A methionine on a strand of the target lay in the middle of the binding site, where a binder strand paired with its backbone and two phenylalanines gathered around it. The target was CarD, an RNA polymerase-binding transcription factor from Eubacteriales, and the binder was an 88-residue minibinder. All structures and changes in binding described here were computed, and none was checked by experiment.

Target sequence: MIFNVGDKIIYPVHGACVVEAVEEKEILGERKLCYILNIPQEKLHVMVPMDKAVDVGMRQIVNHEILENVLSDFNLGNTDPIILENQRWCKDINKKKFKSGDIYKGAEIIRDLTRKGQINKLGADDVNMLNNARHVFVSEIMEVKGLKEEQAVRLLDEVLNS

Starting binder sequence: SEPFDNIEPPDDEEPDDIHYFIAVRDEDVTEDEMARIGVNLAEMLGDLDAPIRVSRSVDADGNRVVFVSKGSLYVAVIAPPSPEDRHQ

Predicted structure:
């Protein structure tokens, strides 16, 4: 069991949530242990079979030190030219980063697509990826630092403009 | 427990596995809104280049179910019966 009841975790797309329970459910004729997640901001409950959790990028919320390091390093590094030049590879690379469950990879998506959008208008797929990556990252800032959404968004935008 | 009990897929073209079940507690949610939730998840997490497929059903308890897939990824989005349907 990788996650425990009460754990604060990041669930891809929806962001920060809490493992409310572990329950056995019947899925397609097979009984499987499942995480029951509460996503309070969206008034949703999500059930994820335990054997799929890591594959879809579920991870523990980071501690304060790791978040500060990510924020400090956020705008460092160059954006790979392939992100700017080839839309197919941009989508593939960013999807892999988004699914990785790595906060640094999530930060790279936001950095790179923000920079790309400053050069030319982003296409619909990139806008969607950027919005989802920002939503997840903002939700983690809120949880780790105890901030309201507006405060967390402001913090992220300040880091992006540094 | 209640949101996920007795959920079964609507047809014979079932995937080998289902990755997500999402329960929307808002009775006023529309099936289009439920589909949007599932489609967004499928777009972000599903297989690149695979088509998105959406189907709609009602389970044994009367809950509305929207299934969304993109390649190997399958999502079920579940909501209680519409208040109008329960009063008629």
């Amino acid at each position: 069991m990788i996650f425990n009841v009460g754990d604060k975790i990041i669930y891809p797309v929806h962001g920060a949530c809490v493992v409310e329970a572990v329950e056995e459910k019947e899925i397609l004729g097979e009984r499987k242990l499942c995480y029951i997640l509460n996503i309070p901001q969206e008034k949703l409950h999500v059930m994820v079979p335990m054997d799929k959790a890591v594959d879809v990028g579920m991870r523990q919320i980071v501690n304060h030190e790791i978040l500060e390091n990510v924020l400090s390093d956020f705008n460092l590094g160059n954006t790979d030219p392939i992100i700017l030049e080839n839309q197919r590879w941009c989508k593939d690379i960013n999807k892999k980063k988004f699914k990785s469950g790595d906060i640094y990879k999530g930060a790279e998506i936001i950095r790179d697509l923000t920079r790309k959008g400053q050069i030319n208008k982003l296409g619909a797929d990139d806008v969607n990826m950027l919005n989802n990556a920002r939503h997840v990252f903002v939700s983690e800032i809120m949880e780790v630092k105890g901030l309201k959404e507006e405060q967390a968004v402001r913090l992220l935008d300040e880091v992006l403009n540094s | 427990s209640e949101p996920f009990d007795n959920i079964e897929p609507p047809d014979d073209e079932e995937p080998d596995d289902i990755h997500y079940f999402i329960a929307v507690r808002d009775e006023d949610v529309t099936e289009d809104e439920m589909a949007r939730i599932g489609v967004n998840l499928a777009e972000m997490l599903g297989d690149l280049d695979a088509p998105i497929r959406v189907s709609r059903s009602v389970d044994a308890d009367g809950n509305r179910v929207v299934f969304v897939s993109k390649g190997s990824l399958y999502v079920a989005v579940i909501a209680p019966p519409s208040p109008e349907d329960r009063h008629q």

In the starting model, the binder's first strand ran alongside target H45 and that methionine, M47. Its N-terminal loop lay over the same sheet, while its first helix and the following loop met target V13, F98 and nearby helical residues. Each design made one substitution in the best design so far and was compared with it.

## Design 1: L48I

Binder L48, in the loop after the first helix, rested against target R88, K91 and D92. Changing it to isoleucine left predicted binding about the same. The new side chain kept K91 and D92 but lost R88, suggesting that its exact shape mattered little.

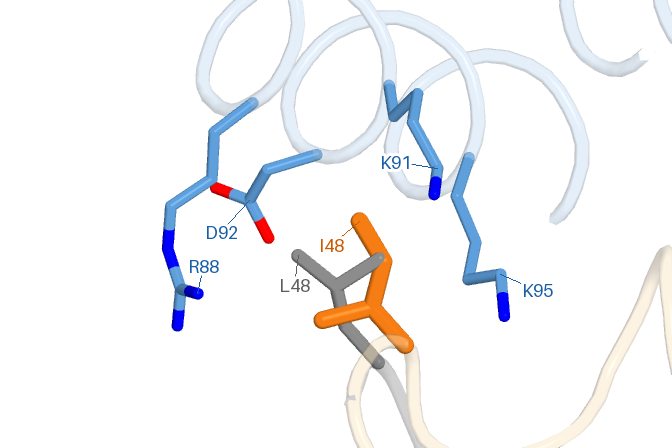
L48I, with the old side chain in gray, the new one in orange, and target R88, K91, D92 and K95 in blue. Dashes in these pictures mark polar contacts in a single prediction; only those that persist from model to model count as bonds in the text.

## Design 2: D5A

Alanine replaced D5, a residue of the binder's N-terminal loop that formed a salt bridge with target K25. The predicted effect was neutral. A5 made no lasting contact with the target, so the bridge had probably contributed little.

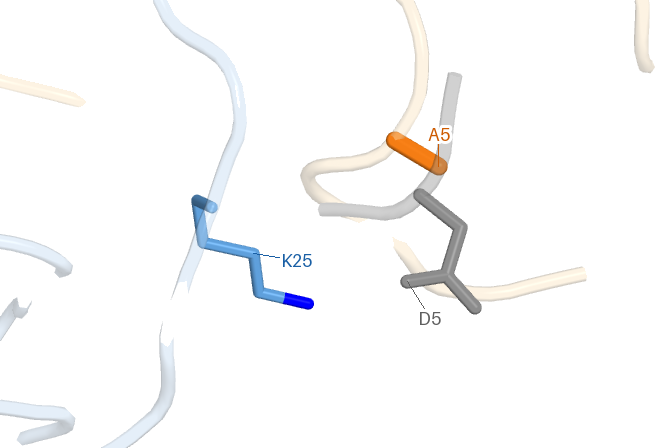
D5A beside target K25.

## Design 3: M44E

M44, in the binder's first helix, nestled among target V13, F98, M129 and N132. With glutamate there, the design was predicted to bind worse. E44 made a hydrogen bond to target N132 and a backbone hydrogen bond to K95, but left all three hydrophobic partners, and binder F4 also lost much of its packing. The polar bonds apparently could not make up for the lost nonpolar contact.

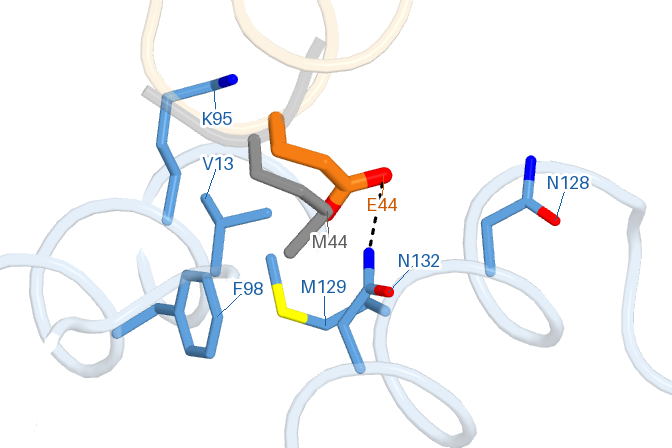
M44E among target V13, K95, F98, M129 and N132.

## Design 4: R25Q

Binder R25, in the loop just past the first strand, lay against target H45 and hydrogen-bonded to it. Glutamine made no appreciable difference to predicted binding. Q25 still bonded to H45 and added packing and a backbone-to-backbone hydrogen bond with target K43, while binder N40 gained a bond to target N128. These gains may only have offset the lost packing on H45.

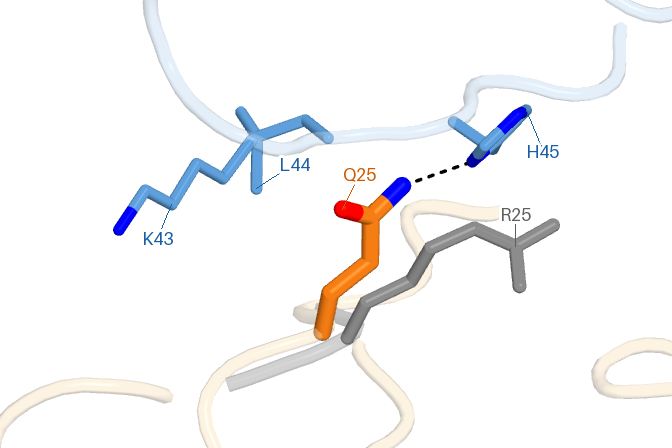
R25Q with target K43, L44 and H45.

## Design 5: R25L

The same binder arginine, with its packing and hydrogen bond to target H45, became leucine. This design was predicted to bind about as well as the start. L25 kept only the packing; elsewhere, binder E2 formed a salt bridge with target K25, and binder F4 lost target I36. The arginine's hydrogen bond therefore seemed dispensable.

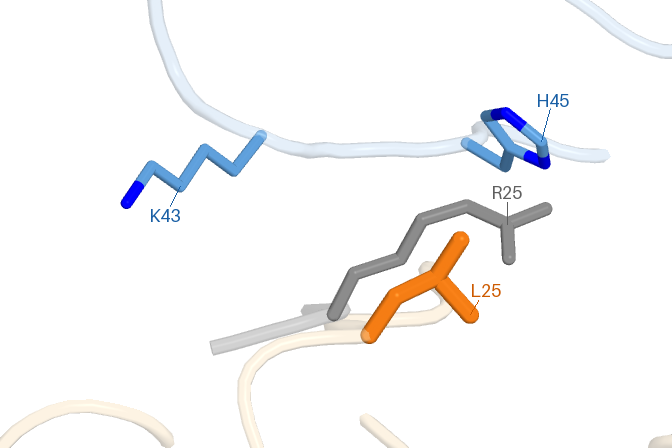
R25L near target K43 and H45.

## Design 6: R25D

Aspartate took the place of binder R25, reversing the charge next to target H45. The predicted effect was positive, and this became the best design so far. D25 paired backbones with target K43, lay against K43 and L44, and hydrogen-bonded to H45 and the L44 backbone. Binder L41 also reached target H14, although some packing on target I36 and K52 was lost. The short acidic side chain probably secured the end of the strand pairing, helped by the nearby lysine's charge.

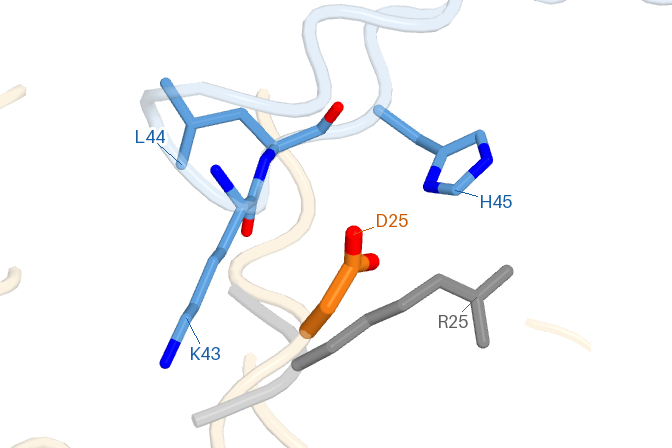
R25D alongside target K43, L44 and H45.

## Design 7: D25N

Binder D25, which engaged target K43, L44 and H45, was changed to its uncharged counterpart, asparagine. The design was predicted to bind far worse. N25 only grazed K43, and binder L41 and L45 lost contact with target H14 and P12, respectively. As the two side chains are similar in size, charge was the likely difference, though this did not explain why glutamine had held the backbone pairing and asparagine did not.

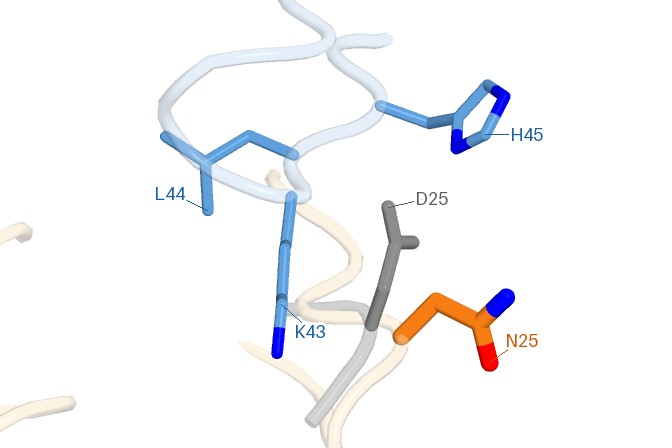
D25N with target K43, L44 and H45.

## Design 8: M44K

Lysine replaced the binder's helical M44, which contacted target V13, F98, M129 and N132. The predicted effect was strongly negative. K44 retained only V13 and N132, and the binder shifted on the target, losing the hydrogen bond from its own N40 to target N132. Taken with M44E, this suggested that the patch disfavored a charge of either sign.

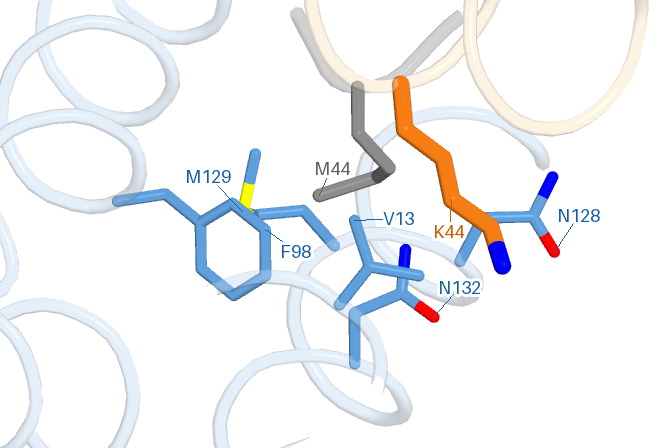
M44K among target V13, F98, N128, M129 and N132.

## Design 9: K70R

K70, on the binder's third strand, made only glancing contact with target K95. Predicted binding was essentially unchanged with arginine. R70 placed its positive charge near K95, and binder L48 gained packing on that lysine. The position was probably too peripheral for a conservative substitution to matter.

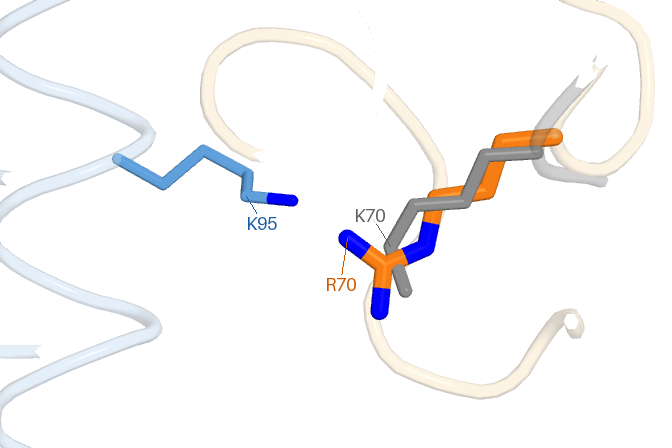
R70 and the lysine it replaced in K70R, beside target K95.

## Design 10: F4M

In the best design so far, F4 of the binder's N-terminal loop sat against target K25, V46 and M47. The methionine variant was predicted to bind worse. M4 found no stable partner on the target, implying that a flexible hydrophobic chain could not stand in for the flat, rigid ring.

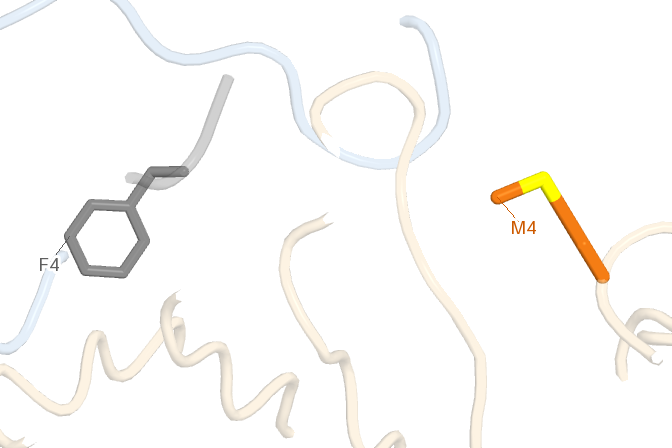
F4M, with the old binder laid onto the new pose.

## Design 11: L48D

Binder loop residue L48, then touching target K91 and D92, became aspartate. The substitution had no clear predicted effect. D48 contacted target K91 and formed a salt bridge with K95, but also lay near the like charge of D92, and binder L41 lost target H14. Attraction and repulsion may have roughly cancelled.

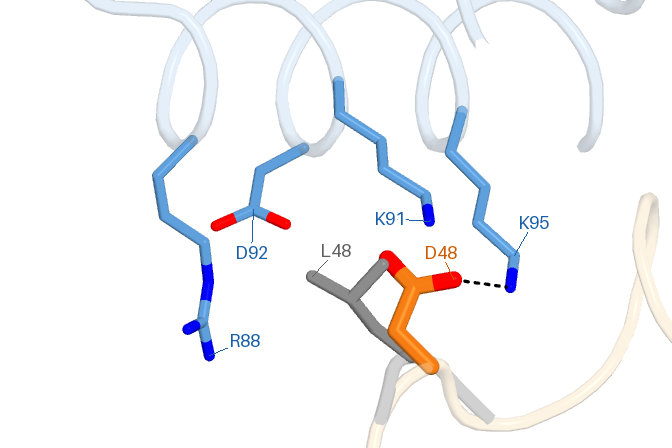
L48D with target R88, K91, D92 and K95.

## Design 12: A23Y

Tyrosine was placed at A23, where the binder's first strand paired backbones with target H45. The predicted effect was negative. Y23 kept that hydrogen bond, but its ring added no contact. Binder I18 lost target L28, and binder E43 came near the like charge of target D125. The added bulk may have disturbed the wider fit, although the local contacts showed no cause.

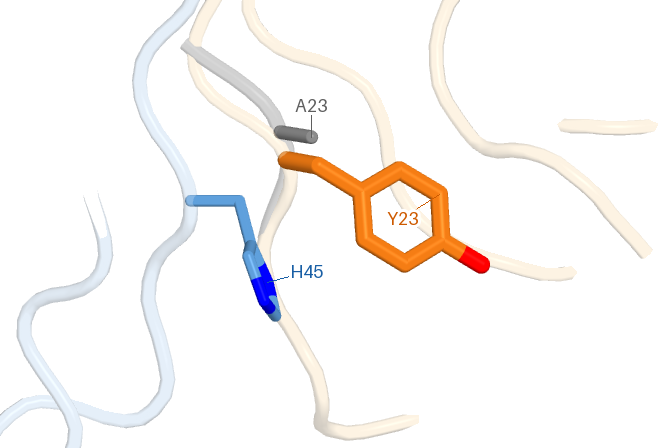
A23Y opposite target H45.

## Design 13: E13A

E13, in the binder's N-terminal loop, had no persistent target contact. With alanine there, the design was predicted to bind better, and E13A was carried forward with R25D. A13 only brushed target L28, but binder S1 and F4 gained backbone hydrogen bonds to target E23 and K25, respectively, and F4 regained target I36. Losses included the salt bridge from binder D17 to target K52. The benefit was probably indirect, arising as the loop settled differently on the sheet.

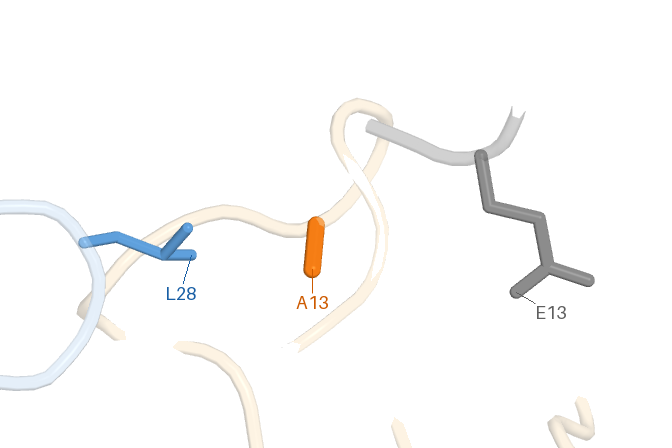
E13A near target L28, with the old binder laid onto the new pose.

## Design 14: L48A

Binder L48, again lying against target R88, K91 and D92, was trimmed to alanine. Predicted binding held about level. A48 gave up those contacts and scarcely reached target K95. Like the isoleucine and aspartate variants, this suggested that the side chain carried little of the interface.

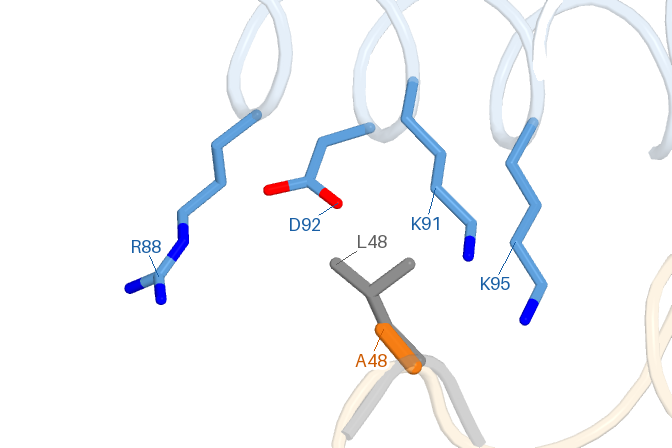
L48A with target R88, K91, D92 and K95.

## Design 15: D16E

Glutamate replaced binder loop residue D16, which lay near target D51 and held target K52 through a salt bridge and a backbone hydrogen bond. A large negative effect was predicted. E16 kept the hydrogen bond but not the bridge. Despite some new packing nearby, binder F4 lost its bond to target K25, and binder P9 left target I27. One extra methylene apparently spoiled the charge pairing and unsettled the loop.

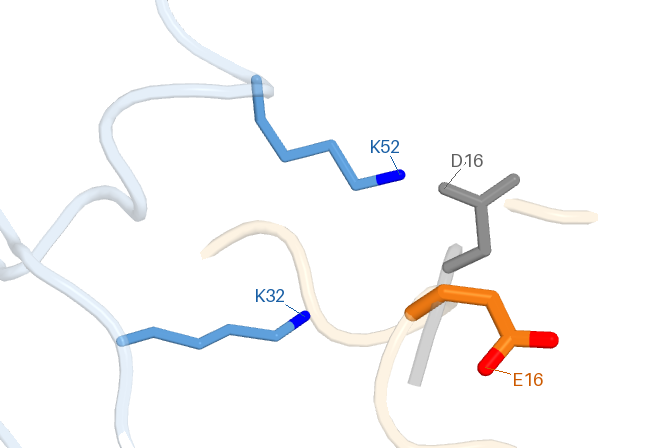
D16E with target K32 and K52.

## Design 16: E43L

E43, in the binder's first helix, made a backbone hydrogen bond to target K95. The leucine variant was predicted to bind neither better nor worse. L43 preserved the bond, presumably because it did not depend on the side chain.

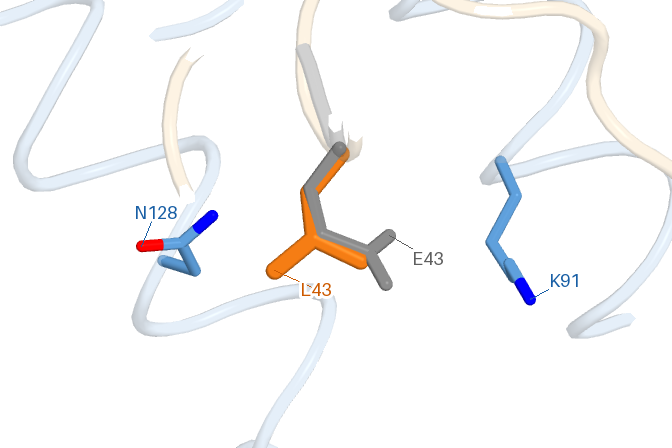
E43L near target K91 and N128.

## Design 17: I7E

Binder I7, whose backbone linked the N-terminal loop to target K25, was changed to glutamate. The design was predicted to bind much worse. E7 had no sustained target contact, and the contacts that binder S1 and F4 had gained with E13A disappeared. Another charge in this already acidic loop may have loosened it from the sheet.

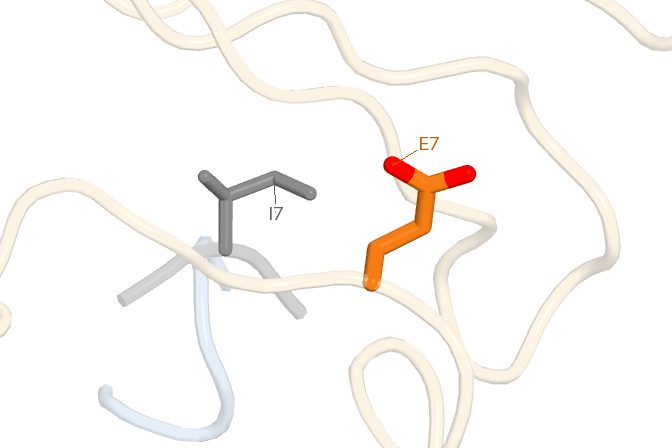
I7E, with the old binder laid onto the new pose.

## Design 18: Y20I

Isoleucine replaced Y20 of the binder's first strand, which hydrogen-bonded to target Y11 and rested on Y11 and V46. The predicted effect was positive, and the substitution was kept. I20 made only light contact with target Y11, V46, M47 and V56, and binder P15 lost a backbone hydrogen bond to target K32. The contacts did not explain the gain, though isoleucine's preference for strands may have contributed.

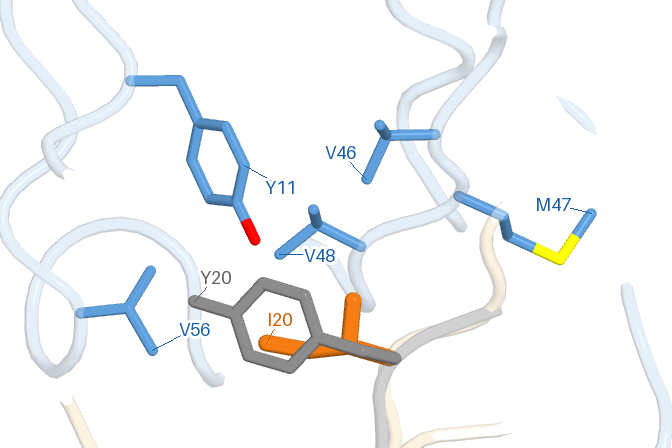
Y20I among target Y11, V46, M47, V48 and V56.

## The final design

The best design overall combined E13A, Y20I and R25D, and was predicted to bind far better than the start, with a confidently modelled interface.

Final binder sequence: SEPFDNIEPPDDAEPDDIHIFIAVDDEDVTEDEMARIGVNLAEMLGDLDAPIRVSRSVDADGNRVVFVSKGSLYVAVIAPPSPEDRHQ

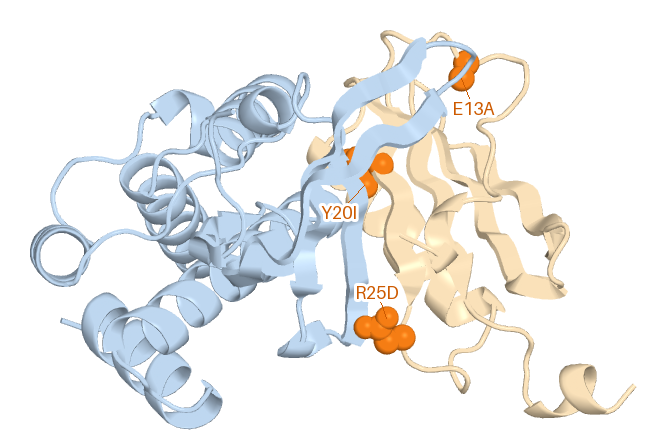
The final complex, with the target in pale blue, the binder in pale orange, and the side chains changed by E13A, Y20I and R25D as orange spheres.

The predictions favored a binder whose strand paired through F21, A23 and D25 with target M47, H45 and K43. Along this stretch they preferred isoleucine to tyrosine at position 20, alanine to tyrosine at 23, and aspartate to everything else tried at 25. On the binder's helix, they favored nonpolar M44 against target V13, F98 and M129. The N-terminal loop fared best with aromatic F4, hydrophobic I7, alanine at 13 and the short acid D16 facing target K52.

Binder positions 5, 43, 48 and 70 tolerated the substitutions tried. The predictions argued against either charge at 44, an acid at 7, loss of the ring at 4 and bulk at 23, and against treating D16E or D25N as harmless conservative changes.